# A two-helix minibinder against a DUF6484 domain

The target is a DUF6484 domain-containing protein from a BD1-7 clade bacterium.

Target sequence: MKVISGEGHVAEVCQRVIHGPIVGELLGLDPDGVPLVDYPGNTHGMLHARTLISMPSSQVFEGMEVLLQFEQSLSGRPIITGIVSDHLVNNEIKILTLNSDLMESALVDGKKVRVDAREEIELVCGRSSILLRNDGKIVIKGMEITSRAAASNKIRGGSVSIN

Starting binder, 64 residues: SKPLTEKQKKFLRRMNRVLRRKTRRELREAKRNGGSEEDYQEVRDNAKAFRQSIKDMKDEYRAQ

The target's site combines strand residues, including hydrophobic L27, L29 and L36 and acidic E25, D30 and D38, with loops carrying P31, G45, M46, H48 and E62. The binder lays two helices across it. All structures and binding effects described here come from computation, not experiment. Each mutant is compared with the reference, the best design so far.

## R51K

Binder R51, in helix 2, has no steady contact with the target. Predicted binding is essentially unchanged with lysine, so the starting design remains the reference. K51 keeps the charge and makes no steady contact either, though binder R14 now touches target E62.

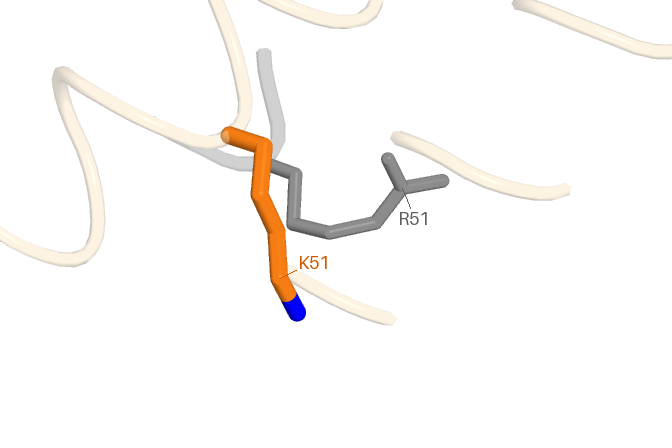
R51K, with the old side chain gray and the new one orange; target residues, blue in these close-ups, are too distant to appear here. The close-ups each come from a single predicted structure, whose polar contacts are dashed; the text goes by what most predictions agree on, which may be fewer bonds.

## V18K/F50M/S53F

Binder V18 grazes target L27 and E62, F50 rests on L27 and M46, and S53 lies against G45 and M46, hydrogen-bonding to the M46 backbone. Predicted binding is much weaker. No reliable pose emerges, so the contacts cannot tell us which substitution is responsible.

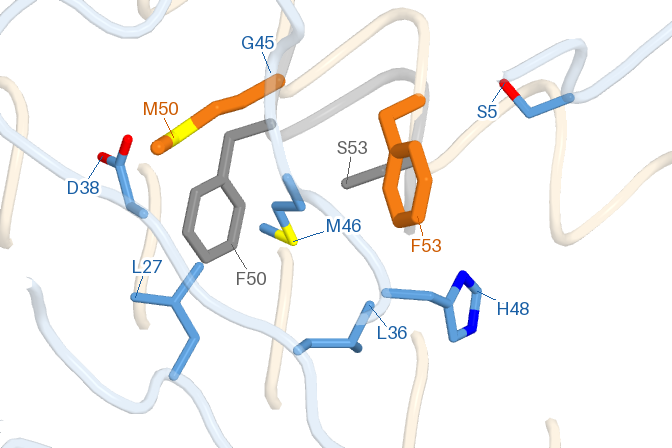
S53F and F50M, with target L27, L36, D38, G45, M46 and H48.

## S53Y

Here only binder S53, the partner of the target's M46 backbone, changes. The mutant has weaker predicted binding. Y53 reaches target L36, M46 and H48 and hydrogen-bonds to H48, but the backbone bond is gone, as is binder M15's contact with L27. The large ring probably disturbs the close fit against this loop.

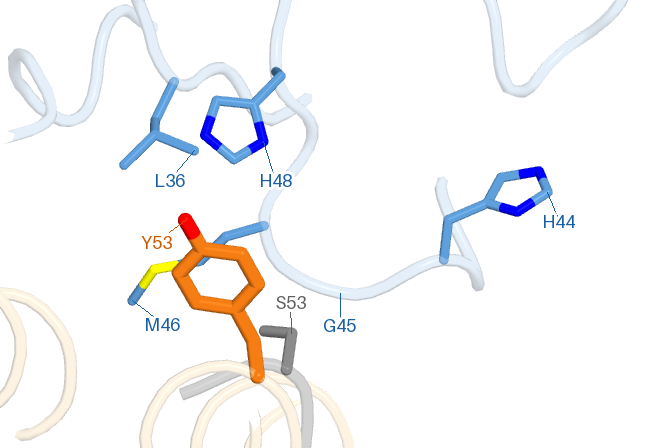
S53Y, with target L36, H44, G45, M46 and H48.

## F11K

Binder F11, in helix 1, sits against target L29, D30, P31 and L36. With lysine, predicted binding becomes far weaker, and the binder has no dependable placement. A flexible, charged chain is presumably a poor substitute for a flat ring on this largely nonpolar patch, even with D30 nearby.

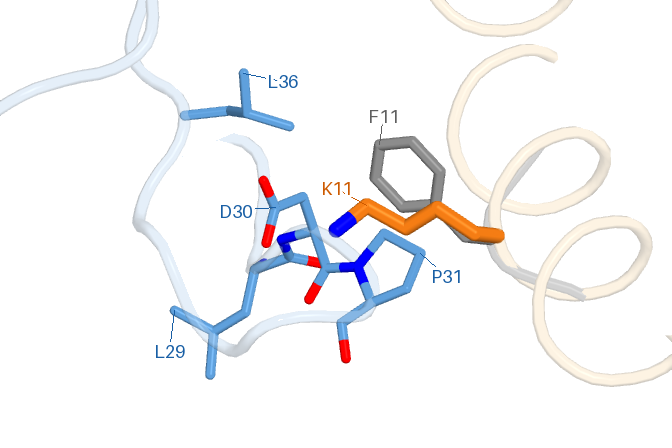
F11K laid onto the reference pose, with target L29, D30, P31 and L36.

## F50R

Binder F50 contacts target L27 and M46 from helix 2. Arginine gives stronger predicted binding, and this mutant becomes the reference. R50 forms a salt bridge with target D38, while binder L19 takes up contact with L27 and M46. The likely gain is a new charge pair with the hydrophobic surface still covered, although binder R21 loses its bridge to E62.

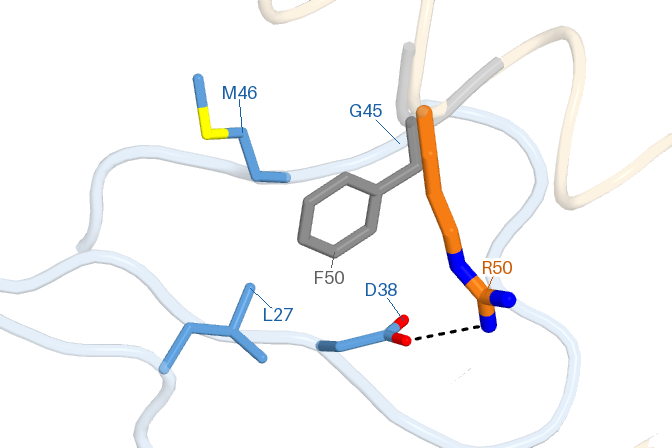
F50R, with target L27, D38, G45 and M46.

## K2R/R50I/S53T

Binder K2 is in a loop without steady target contact, R50 pairs with target D38, and S53 touches G45 and bonds to the M46 backbone. Predicted binding is stronger again, and all three substitutions are carried forward.

R2 makes no steady contact. I50 gives up the salt bridge and settles against target G45, while binder N46 now hydrogen-bonds to D38. T53 keeps the backbone bond and also packs against target M46. Compact, branched side chains may fit this loop well, but no substitution can be credited individually.

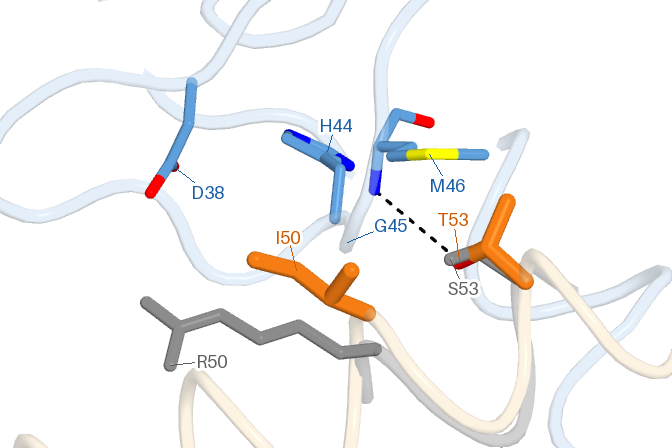
S53T and R50I, with target D38, H44, G45 and M46.

## Q8Y/I50Q/Q52N

Binder Q8 only brushes target P31, I50 lies on G45, and Q52 has no steady partner. Together the substitutions make predicted binding much weaker. Y8 does contact P31, and Q50 keeps G45 while hydrogen-bonding to D38. However, binder K7 loses its bond to the P31 backbone and Y61 leaves that proline. The tyrosine may crowd these neighbors, though it is not tested alone.

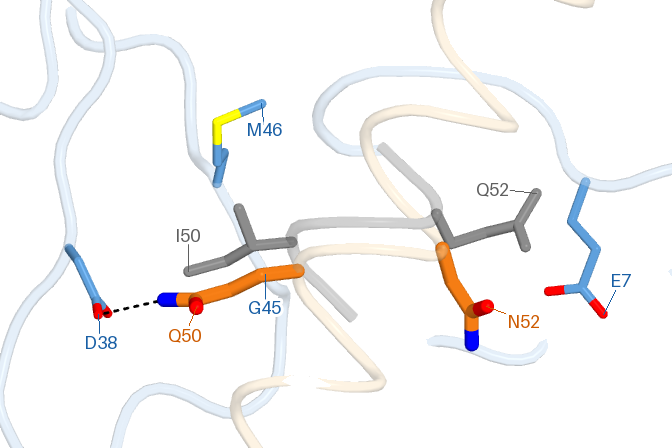
I50Q and Q52N, with target E7, D38, G45 and M46.

## K7F

Binder K7 lies against target P31 and hydrogen-bonds to its backbone. Phenylalanine weakens predicted binding. F7 finds no steady contact, and its ring cannot replace the lysine's amino group as a donor, which probably explains the loss.

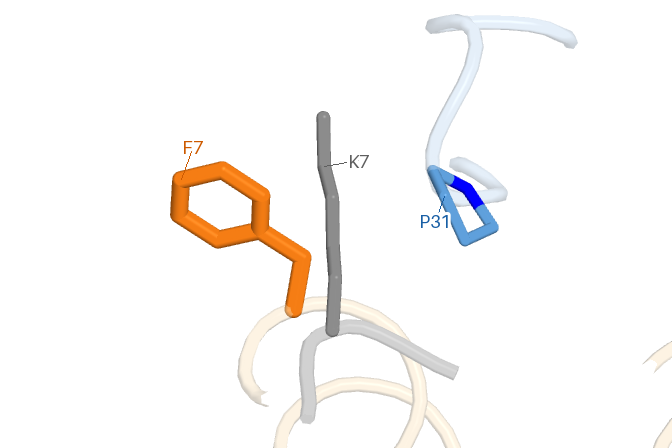
K7F, with target P31.

## F11R/V18S

Binder F11 covers the target patch from L29 to P31 along with L36, and V18 now sits on L27 and E62. Predicted binding is far weaker for this pair, with no trustworthy pose. Both substitutions put polar groups at hydrophobic contacts. The result echoes F11K, but the serine may contribute too.

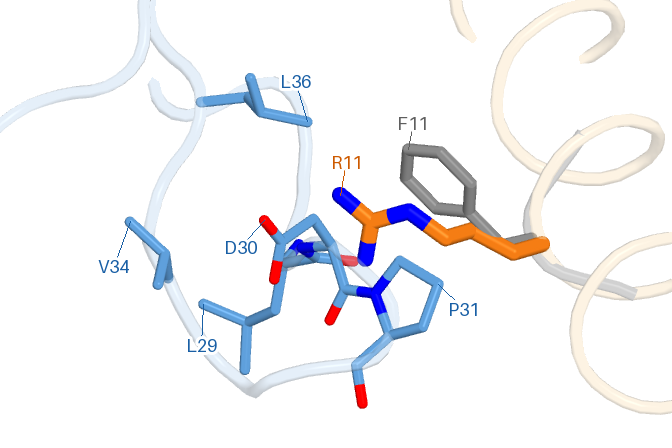
F11R laid onto the reference pose, with target L29, D30, P31, V34 and L36.

## N16R

Binder N16, in helix 1, has no steady target partner. Arginine leaves predicted binding about the same and is not kept. R16 also stays out of contact, suggesting that extra positive charge does little unless it is placed near an acidic group.

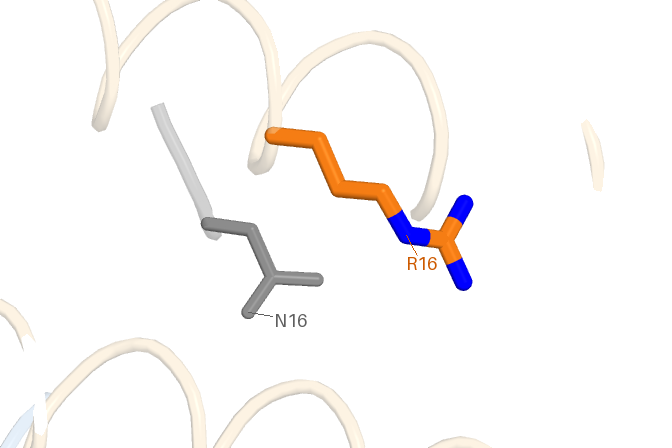
N16R, with no target residue close enough to draw.

## F11P/I54Y

Binder F11 contacts target L29, D30, P31 and L36, while I54 rests on M46. The mutant shows much weaker predicted binding. The pose shifts: P11 touches only P31, Y54 stays on M46, and binder K7 loses its hold on P31. Proline removes the aromatic surface and tends to distort helices, so it is a plausible cause, although Y54 may share the blame.

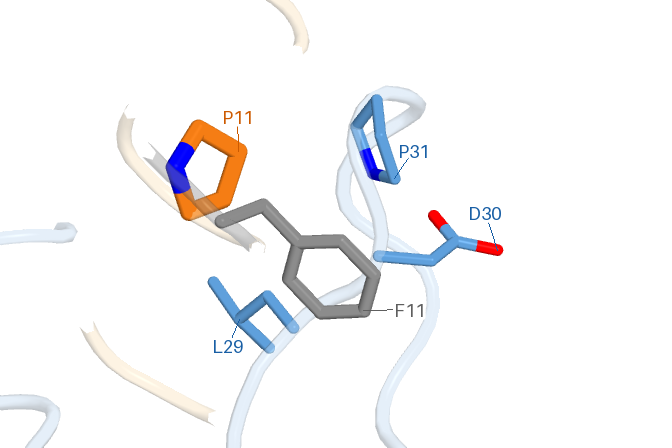
F11P, with the reference binder laid onto the new pose, beside target L29, D30 and P31.

## R51K in the K2R/F50I/S53T background

Binder R51 still lacks a steady target contact in the current reference. Predicted binding hardly moves, and arginine stays. K51 likewise has no partner, consistent with a position outside the interface.

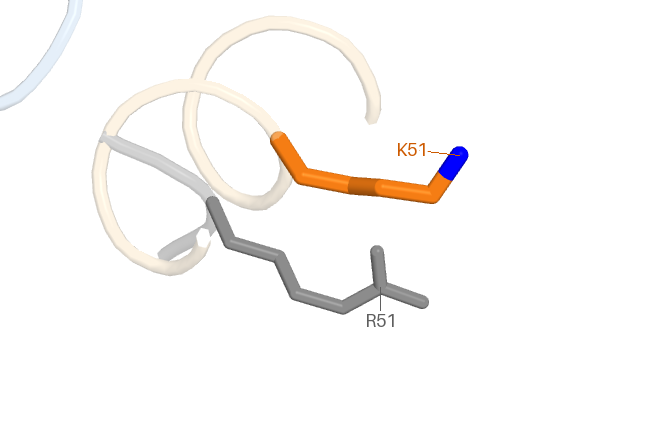
R51K, with no target residue near enough to show.

## F11I/Y61H

Binder F11 and Y61 both contact target P31, one from each helix, and F11 also reaches L29, D30 and L36. Replacing both leaves predicted binding far weaker and the pose uncertain. Isoleucine is hydrophobic but lacks the broad face that aromatic rings offer a proline. That may matter here, though the histidine's effect cannot be separated.

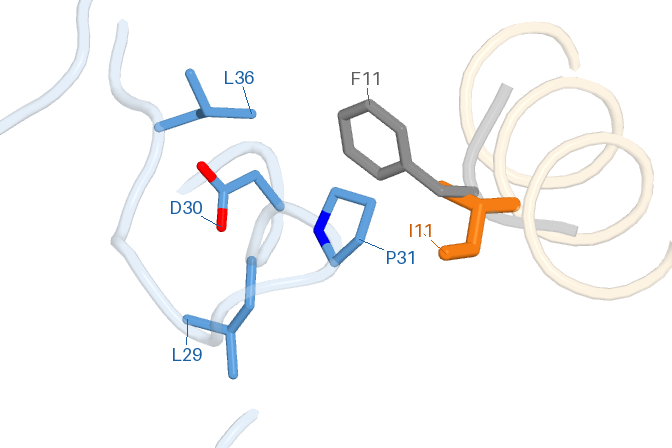
F11I laid onto the reference pose, with target L29, D30, P31 and L36.

## F11T/R25M/I54L

Binder F11 occupies the patch around target P31, R25 forms a salt bridge with target E25, and I54 touches M46. Much weaker predicted binding follows, without a credible pose. Losing the ring could be enough, judging from F11K, but the mutant also removes a charge pair and reshapes the side chain facing M46.

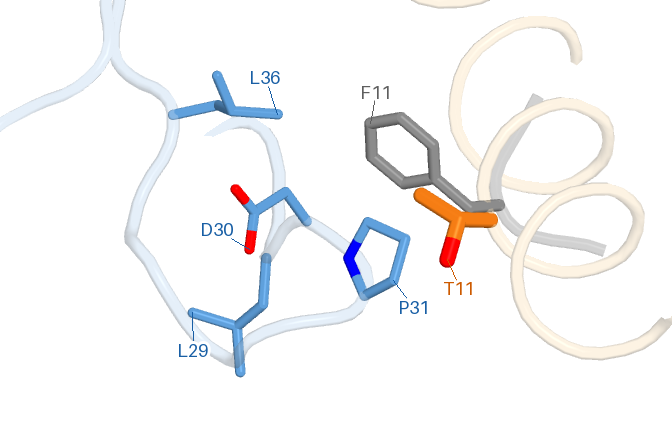
F11T, with target L29, D30, P31 and L36.

## R17K/E26K

Binder R17 has no steady contact, while binder E26 sits close to the like charges of target E25 and D38. Predicted binding is stronger, making this mutant the reference. K17 has no steady contact either, and K26 only skims E25. Binder K22 trades its L27 contact for one with E25. Relief of charge repulsion at position 26 is the likeliest explanation, although the two substitutions are not tested separately.

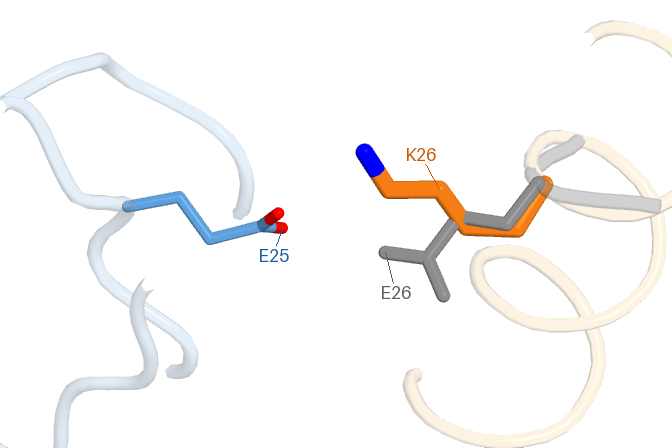
E26K, with target E25.

## V18F

Binder V18 packs against target L27 and E62. Enlarging it to phenylalanine makes predicted binding weaker. F18 keeps both partners and adds target G63, and binder K22 returns to L27. The contacts alone do not explain the loss; perhaps the ring is too bulky to sit comfortably.

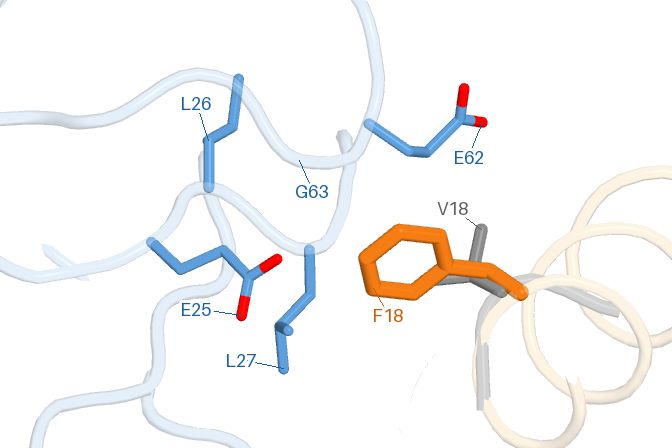
V18F, with the reference binder laid onto the new pose, beside target E25, L26, L27, E62 and G63.

## V18Y/Y61K

Binder V18 lies on target L27 and E62, and Y61 on P31. For this combination, predicted binding is far weaker, and no convincing pose is found. The tyrosine may share the difficulty of F18, while the lysine removes a ring from P31. Either or both could be responsible.

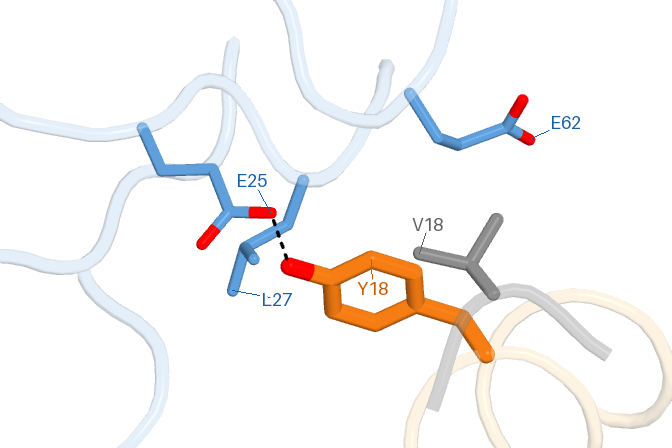
V18Y, with target E25, L27 and E62.

## The final design

The best design carries K2R/R17K/E26K/F50I/S53T relative to the start. Its predicted binding is much stronger, and its interface is modelled with confidence.

Final sequence: SRPLTEKQKKFLRRMNKVLRRKTRRKLREAKRNGGSEEDYQEVRDNAKAIRQTIKDMKDEYRAQ

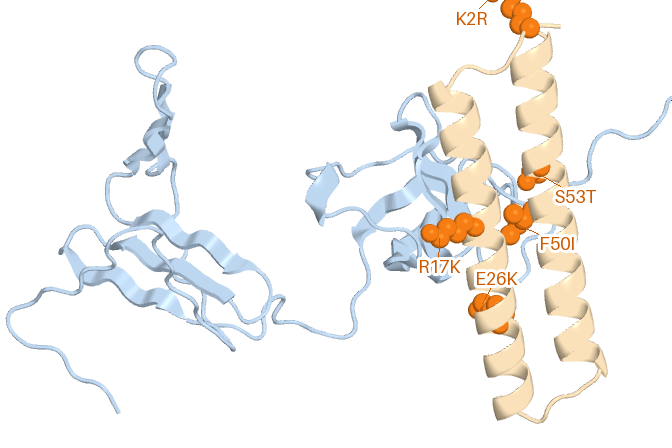
The final complex, with the target pale blue, the binder pale orange and side chains that differ from the start as orange spheres.

## What this target wants from a binder

The predictions favor phenylalanine at binder position 11, against target L29, D30, P31 and L36. Every mutant replacing it has far weaker predicted binding, though only lysine is tested alone. Lysine at binder 7 supplies a hydrogen bond to the P31 backbone, and Y61 adds a second ring on that proline, with less direct evidence for its importance.

Near target L27, G45 and M46, the favored design uses moderately sized nonpolar side chains: binder M15, V18, I50 and I54. Position 50 also accepts an arginine that reaches D38. Position 53 appears to want a small hydroxyl-bearing residue that bonds to the M46 backbone.

The target's acidic residues are met by basic or polar partners: binder R14 pairs with E62, K22 with E25 and D38, and R25 with E25, while N46 hydrogen-bonds to D38.

The predictions argue against large rings at binder positions 7, 18 and 53, and probably against negative charge at 26. The substitutions tried at 16 and 51, away from the interface, make little difference.